Researcher: An isoleucine sits amid the cysteines of a loop on our target, a ferredoxin from Enterococcaceae, and an antibody Fv binds over it in the model. The target is: MKCEIIPDRCIACGLCQTIAPEIFDYTDDGLVLFVGEPEATHEFIPESQQDAVIQSAKRCPSHAILYQNS
The starting Fv is: VH: EVKLVESGGGLVAPGGSLKLSCAASGFTFDVNIMSWVRQTPEKRLEWVAYILLDGDIKYYPDTVKGRFTISRDNAKNTLYLQMSSLKSEDTAIYYCIRRLLKDNYWGQGTTLTVSS VL: DVLMTQTPLSLPVSLGDQASISCRSSQTDPEIAEYLQVEWYLQKPGQSPKLLIYRTSNRASGVPDRFSGSGSGTDFTLKISRVEAEDLGVYYCFQNVQIPFTFGGGTKLEIK

Predicted starting complex, target first:
């Protein structure tokens, strides 16, 4: 699974970190980023985290989290 | 020092139009989400609009959708709310808001009264 | 739309009391309700609202530790362990995960 984040769409609600705390974090302005990779917009998602990323994308009210099954 | 100063409120007849402004200073305006929230005479708080960083993406509740337009001029550090087809239920104090995750900054508000 | 219902509408207290304010969501789908979260605001007389709690349980900057938020699903609670005079005003909950975003009707914290 490959995940893309679009921080410019983020509404700073914090929900995706609540759902997938090992994958998502926030900038000081509250915009989504990847844990340990603050400059990345794309990451490969380990199998153990794929359900959490799917829920994060589904529940994001502004659609700032996208994924592709490969 | 974060400052948000709303202006442009007043008395308007039903069906009328009015544009609110919010002058922002003390932060980098173009990287922040901005919002309008209103407080009715009954002290209820109602979310009115969000606008994202570049101004292309906007969200509204159905109660104002099609009548209100949020916009921003990042060169002038100014947030706007264009209101049309105004109704008596739009009477409220309108607050300009800088949205962050761990905090929010609210202006002092500007008052709109919609009355015959 | 998700309705946020606050109880009580008015909460008279003595200074030093513990206070507890409830906020309940109208969301009936348990899969959606699981991911609800709230912010809490205090509006003091003559002032604009100020954020106290974000993401249900996290205190905003400068908020004293006598304020605590909790809850999950449809039920959320704000507690004040020892009410001080500066805590008086109207408290609002707010949900920011389902559009349209909605506030509770408010709870007035006042002296007996």
């Amino acid at each position: 699974m490959k995940c893309e984040i679009i921080p410019d769409r983020c509404i700073a609600c914090g929900l995706c970190q609540t759902i997938a705390p090992e994958i998502f974090d926030y900038t000081d302005d509250g915009l989504v980023l990847f844990v340990g990779e603050p400059e990345a917009t794309h990451e490969f998602i380990p199998e153990s985290q794929q359900d959490a990323v799917i829920q994060s994308a589904k529940r994001c009210p502004s659609h700032a989290i996208l994924y592709q099954n490969s | 020092e974060v400052k948000l100063v709303e202006s442009g409120g007043g008395l308007v007849a039903p069906g009328g139009s009015l544009k609110l402004s919010c002058a922002a200073s003390g932060f980098t305006f173009d990287v922040n989400i901005m919002s309008w929230v209103r407080q009715t005479p009954e002290k209820r708080l109602e979310w009115v609009a969000y606008i994202l960083l570049d101004g292309d993406i906007k969200y509204y509740p159905d109660t104002v959708k099609g009548r209100f337009t949020i916009s921003r001029d990042n060169a002038k550090n100014t947030l706007y709310l264009q209101m049309s087809s105004l109704k008596s239920e739009d009477t409220a104090i309108y607050y300009c808001i800088r949205r962050l995750l761990k905090d929010n900054y609210w202006g002092q508000g500007t008052t709109l009264t919609v009355s015959s | 739309d998700v309705l946020m219902t606050q109880t009580p509408l008015s909460l008279p207290v003595s200074l030093g009391d513990q206070a507890s304010i409830s906020c309940r969501s109208s969301q009936t789908d348990p899969e959606i309700a699981e991911y609800l979260q709230v912010e809490w605001y205090l509006q003091k007389p003559g002032q604009s609202p100020k954020l106290l709690i974000y993401r249900t349980s996290n205190r905003a900057s400068g908020v004293p530790d006598r304020f605590s938020g909790s809850g999950s699903g449809t039920d959320f609670t704000l507690k004040i362990s020892r009410v001080e005079a500066e805590d008086l005003g109207v408290y609002y909950c707010f949900q920011n995960v389902q559009i349209p975003f909605t506030f509770g009707g408010g709870t007035k914290l006042e002296i007996k």

Modeller: Every structure and outcome here is a computed prediction, not a measurement. Numbering runs sequentially along each chain rather than by an antibody scheme.

Researcher: Heavy Ile33 in CDR-H1 rests on target Ile11 and Ala12, and heavy Leu53 in CDR-H2 on target Leu31. Do heavy I33P and L53R give the target a stronger partner?

Modeller: Yes, a stronger one is predicted, and it becomes the parent. Heavy Pro33 meets target Ile11 and Leu31, while heavy Arg53 keeps Leu31 and forms a salt bridge with target Asp8. That charge pairing may help, though neither mutation is tested alone.

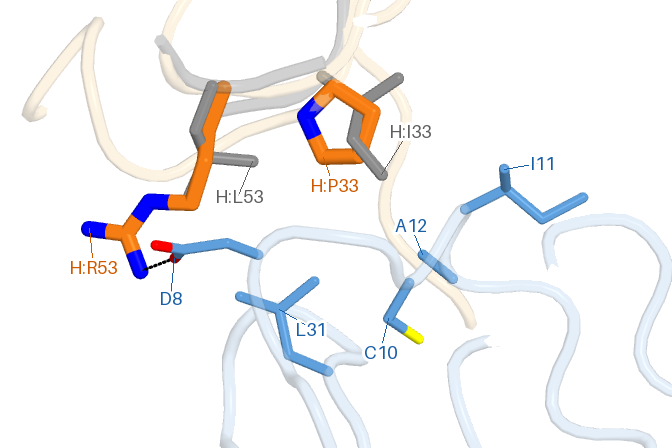
Heavy I33P and L53R near target Asp8, Ile11 and Leu31, with old side chains gray, new ones orange and target residues blue. Dashes in these pictures mark polar contacts in a single prediction; the text follows the consensus of the predictions, so the two can differ.

Researcher: Heavy Arg99 in CDR-H3 only grazes target Ala12 and Asp29. Is heavy R99I good or bad for binding?

Modeller: Good, by prediction, and it carries forward. The isoleucine also makes little contact, but heavy Leu101 gains target Gly30, while heavy Arg98 loses its salt bridge to Asp29. An uncharged side chain may settle the loop better beside the target's nonpolar Ile11 and Ala12.

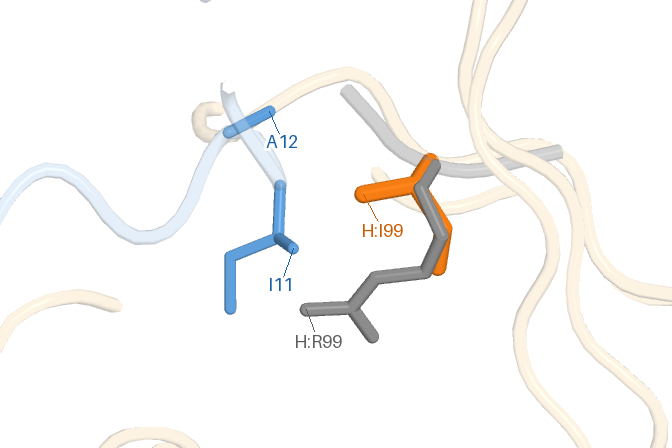
Heavy R99I beside target Ile11 and Ala12.

Researcher: Heavy Leu52 lies against target Arg9 and Ile11, and light Phe101 in CDR-L3 against Ile11 too. Are heavy L52A and light F101R likely to be harmful?

Modeller: Yes, likely very harmful, so the parent stands. No reliable binding arrangement emerges. Shrinking one side chain and charging the other probably strips Ile11 of its hydrophobic cover.

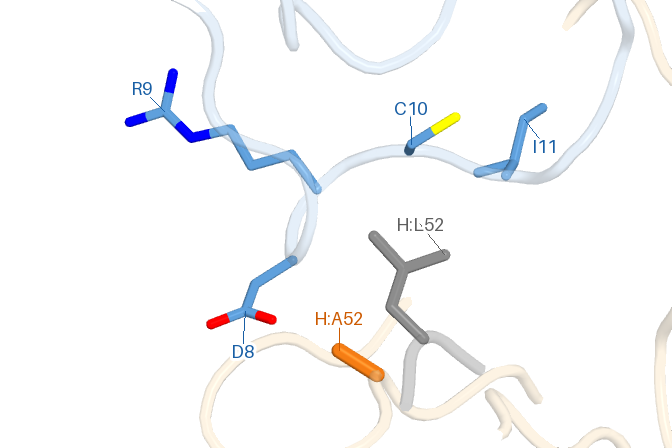
Heavy L52A near target Arg9 and Ile11.

Researcher: Light Gln37 in CDR-L1 hydrogen-bonds to the target's Cys13 backbone and touches Leu15. Assume light Q37I comes with heavy L52E, again replacing the leucine on Arg9 and Ile11. Is binding predicted to drop?

Modeller: Yes, steeply, and the complex cannot be placed with confidence. Isoleucine's side chain cannot hydrogen-bond, and glutamate would put charge against Ile11. Either could be responsible.

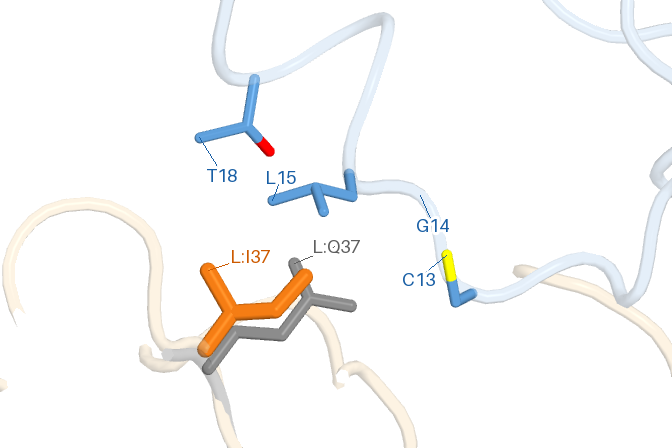
Light Q37I near target Cys13 and Leu15.

Researcher: If the binder carried only light Q37H at that Cys13 and Leu15 contact, would binding get stronger?

Modeller: No, it is predicted to weaken greatly. Histidine keeps both interactions and adds a hydrogen bond to target Thr18, while light Ile32 replaces light Tyr35 against target Arg59. These contacts don't explain so large a loss.

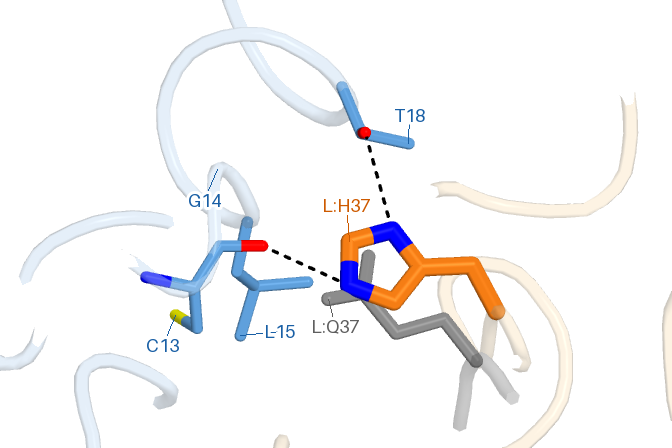
Light Q37H near target Cys13, Leu15 and Thr18.

Researcher: Light Arg55 in CDR-L2 lies over target Gly14 and hydrogen-bonds to the helix residues Gln17 and Thr18. Tighter or looser after light R55Y?

Modeller: Much looser in the prediction, with no dependable pose. A rigid ring probably cannot reproduce arginine's reach and spread of hydrogen-bond donors.

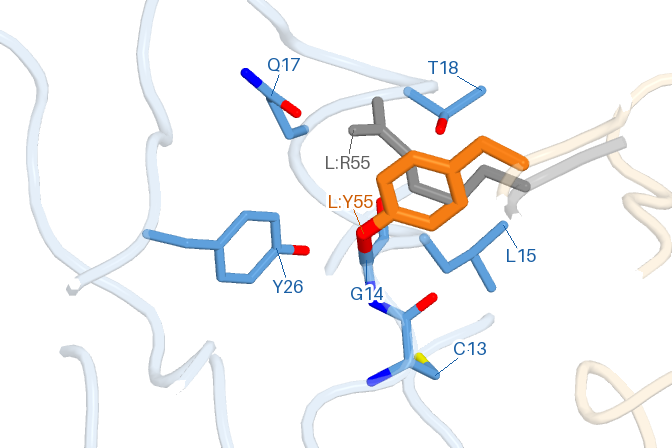
Light R55Y near target Gly14, Gln17 and Thr18.

Researcher: Heavy Leu100 in CDR-H3 leans on target Asp29. Could you check whether heavy L100E makes a stronger partner than the parent?

Modeller: A weaker one is predicted. The glutamate still touches Asp29, bringing negative charges together, and repulsion is the likely cost.

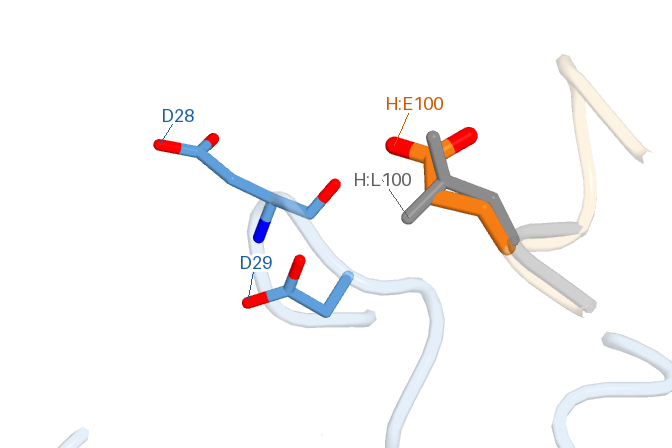
Heavy L100E beside target Asp28 and Asp29.

Researcher: Heavy Ile99 brushes target Ile11, Ala12 and Asp29, and light Ile32 brushes target Arg59. Are heavy I99R and light I32F good or bad?

Modeller: Very bad, as modelled. Both positions stay marginal. Light Glu31 gains a salt bridge to target Lys58, but heavy Leu101 loses Gly30. Restoring arginine undoes an earlier gain, and the phenylalanine's share is unclear.

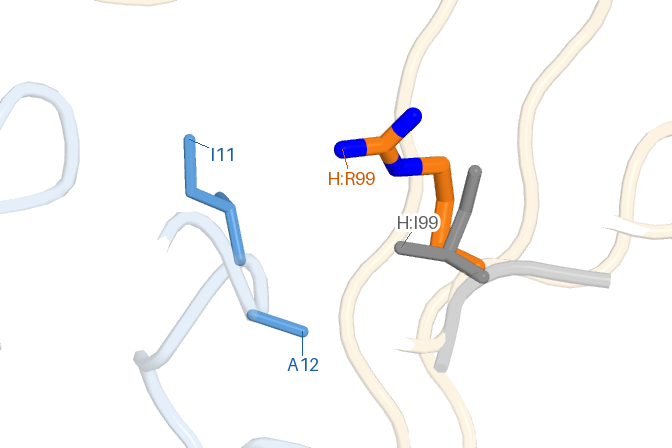
Heavy I99R beside target Ile11 and Ala12.

Researcher: Heavy Asp54 in CDR-H2 sits close to target Asp8, and heavy Leu100 still leans on Asp29. Are heavy D54K and L100G likely to be harmful?

Modeller: No, likely beneficial, and this variant becomes the parent. Heavy Lys54 turns a like-charge encounter into a salt bridge with Asp8. Heavy Gly100 only skims the target's Asp29 loop, while heavy Asn32 now meets Asp29 and light Val97 reaches target Cys13. Better charge matching and extra room could both contribute.

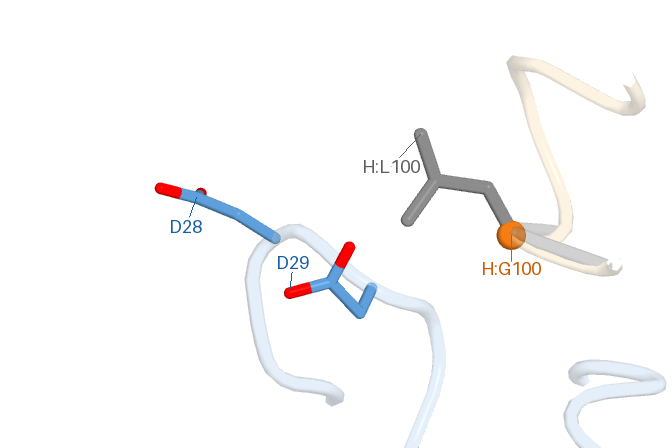
Heavy L100G beside target Asp28 and Asp29.

Researcher: Heavy Leu52 now covers target Arg9, Cys10 and Ile11, and heavy Tyr59 touches target Ser62. With heavy L52F and Y59F, is binding predicted to drop?

Modeller: Yes, sharply, and no trustworthy pose remains. The ring may be too bulky for leucine's place, although the lost tyrosine hydroxyl could matter too.

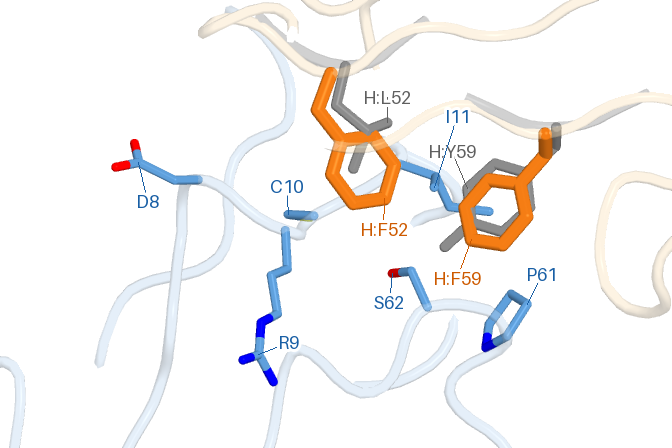
Heavy L52F and Y59F near target Arg9, Ile11 and Ser62.

Researcher: Heavy Lys54 pairs with target Asp8, and heavy Ile99 grazes Ile11, Ala12 and Asp29. Would heavy K54D and I99K strengthen binding?

Modeller: No, it is expected to weaken. Aspartate faces Asp8 again, and the new lysine finds no salt bridge. Both mutations plausibly cost something, since each returns a charge that an earlier improvement removed.

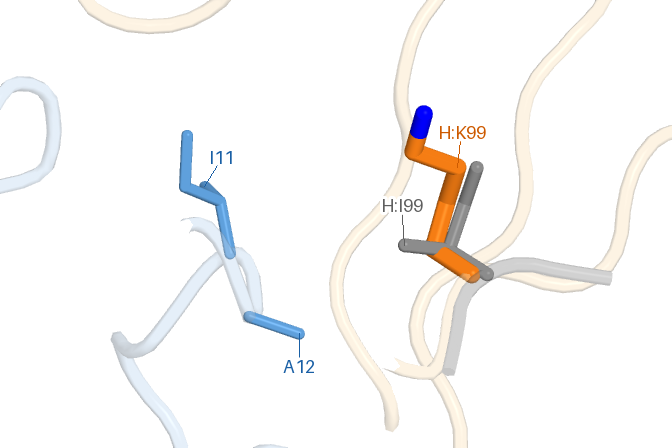
Heavy I99K beside target Ile11 and Ala12.

Researcher: Heavy Gly100 skims target Asp28, Asp29 and Gly30, and light Gln37 bonds to the Cys13 backbone. Tighter or looser after heavy G100V and light Q37A?

Modeller: Far looser, by prediction. Valine contacts Asp29, and heavy Arg98 regains its salt bridge there as heavy Asn32 lets go. Alanine holds no lasting contact. Losing the backbone hydrogen bond may hurt, but valine's effect cannot be separated out.

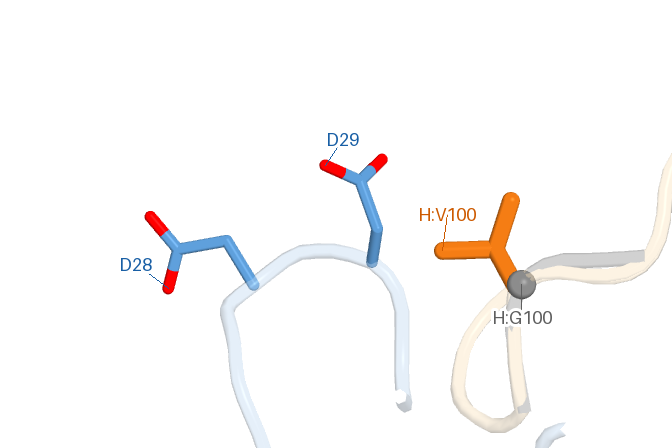
Heavy G100V beside target Asp28 and Asp29.

Researcher: Heavy Leu101 nestles against target Cys13, Gly14, Tyr26 and Gly30, while light Ile32 just reaches Arg59. Do heavy L101M and light I32M make a stronger partner?

Modeller: No, a roughly equivalent one is predicted, so the parent stays. Each methionine keeps its predecessor's contacts, suggesting that a similar nonpolar chain is tolerated, although light-chain hydrogen bonds to target Gln55 and Arg59 disappear.

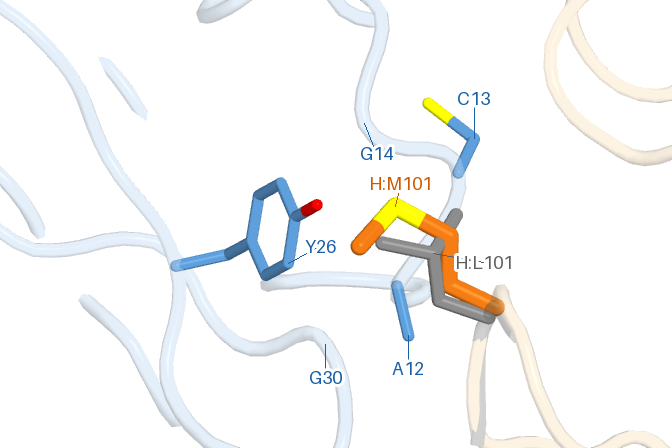
Heavy L101M near target Cys13, Gly14, Tyr26 and Gly30.

Researcher: Heavy Pro33 touches target Ile11, Ala12 and Leu31. Heavy Tyr50 in CDR-H2 presses on Ile11 and hydrogen-bonds to its backbone. Are heavy P33Q and Y50L good or bad?

Modeller: Very bad in the model. Both still touch Ile11. Glutamine bonds to the target's Cys10 backbone but gives up Ala12 and Leu31, and leucine cannot make tyrosine's hydrogen bond. The new bond apparently does not repay those losses.

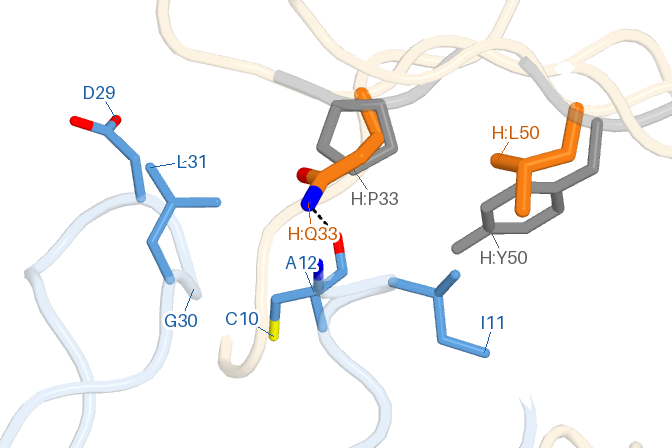
Heavy P33Q and Y50L near target Cys10, Ile11, Ala12 and Leu31.

Researcher: Is heavy Y50D alone, replacing that tyrosine on Ile11, likely to be harmful?

Modeller: Yes, likely severely harmful. The short, charged aspartate keeps no stable contact with the target. Tyrosine's value probably lies in both covering Ile11 and reaching its backbone.

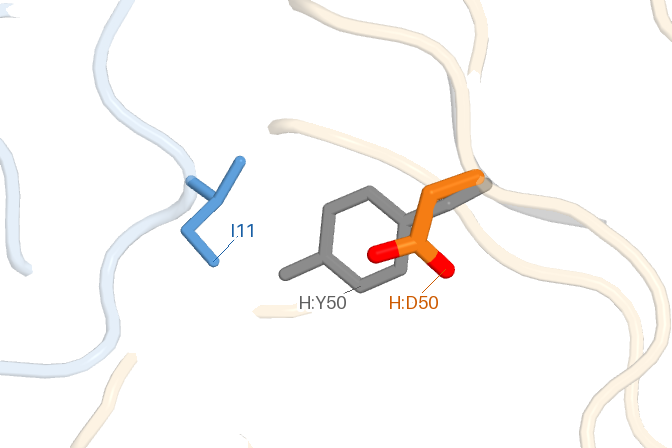
Heavy Y50D beside target Ile11.

Researcher: Which design comes out best overall?

Modeller: The variant combining heavy I33P, L53R, D54K, R99I and L100G, with the light chain unchanged. Its interface is confidently modelled, and its predicted binding is far better than the start's. Its sequence is: VH: EVKLVESGGGLVAPGGSLKLSCAASGFTFDVNPMSWVRQTPEKRLEWVAYILRKGDIKYYPDTVKGRFTISRDNAKNTLYLQMSSLKSEDTAIYYCIRIGLKDNYWGQGTTLTVSS VL: DVLMTQTPLSLPVSLGDQASISCRSSQTDPEIAEYLQVEWYLQKPGQSPKLLIYRTSNRASGVPDRFSGSGSGTDFTLKISRVEAEDLGVYYCFQNVQIPFTFGGGTKLEIK

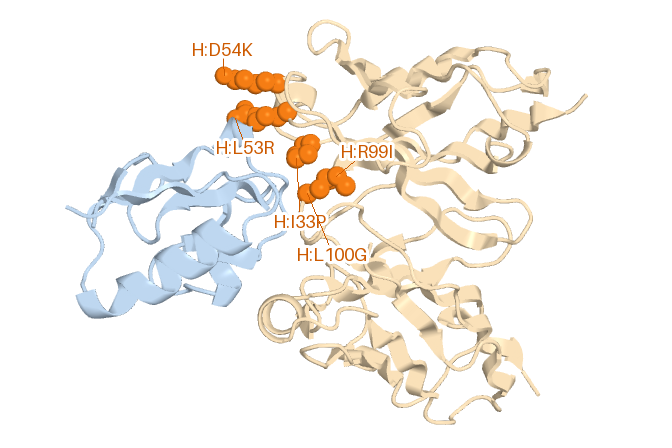
The final complex, with the target pale blue, the binder pale orange and side chains that differ from the start as orange spheres.

Researcher: What does this target want from a binder?

Modeller: The predictions favor a hydrophobic collar around target Ile11, made by heavy Pro33, Tyr50 and Leu52 and light Phe101, with the tyrosine also bonding to the backbone. They favor positive heavy Arg53 and Lys54 facing target Asp8, and leucine or perhaps methionine at heavy 101 against target Cys13 and Tyr26. Light Gln37 should stay on the target's Cys13 backbone, and light Arg55 on its Gln17 and Thr18.

In CDR-H3 they prefer uncharged heavy Ile99 and Gly100. They disfavor acidic side chains beside target Asp8 or Asp29 and charges in the collar. Every variant altering heavy Leu52 or light Gln37 is predicted to bind far worse, even the one whose histidine adds a hydrogen bond.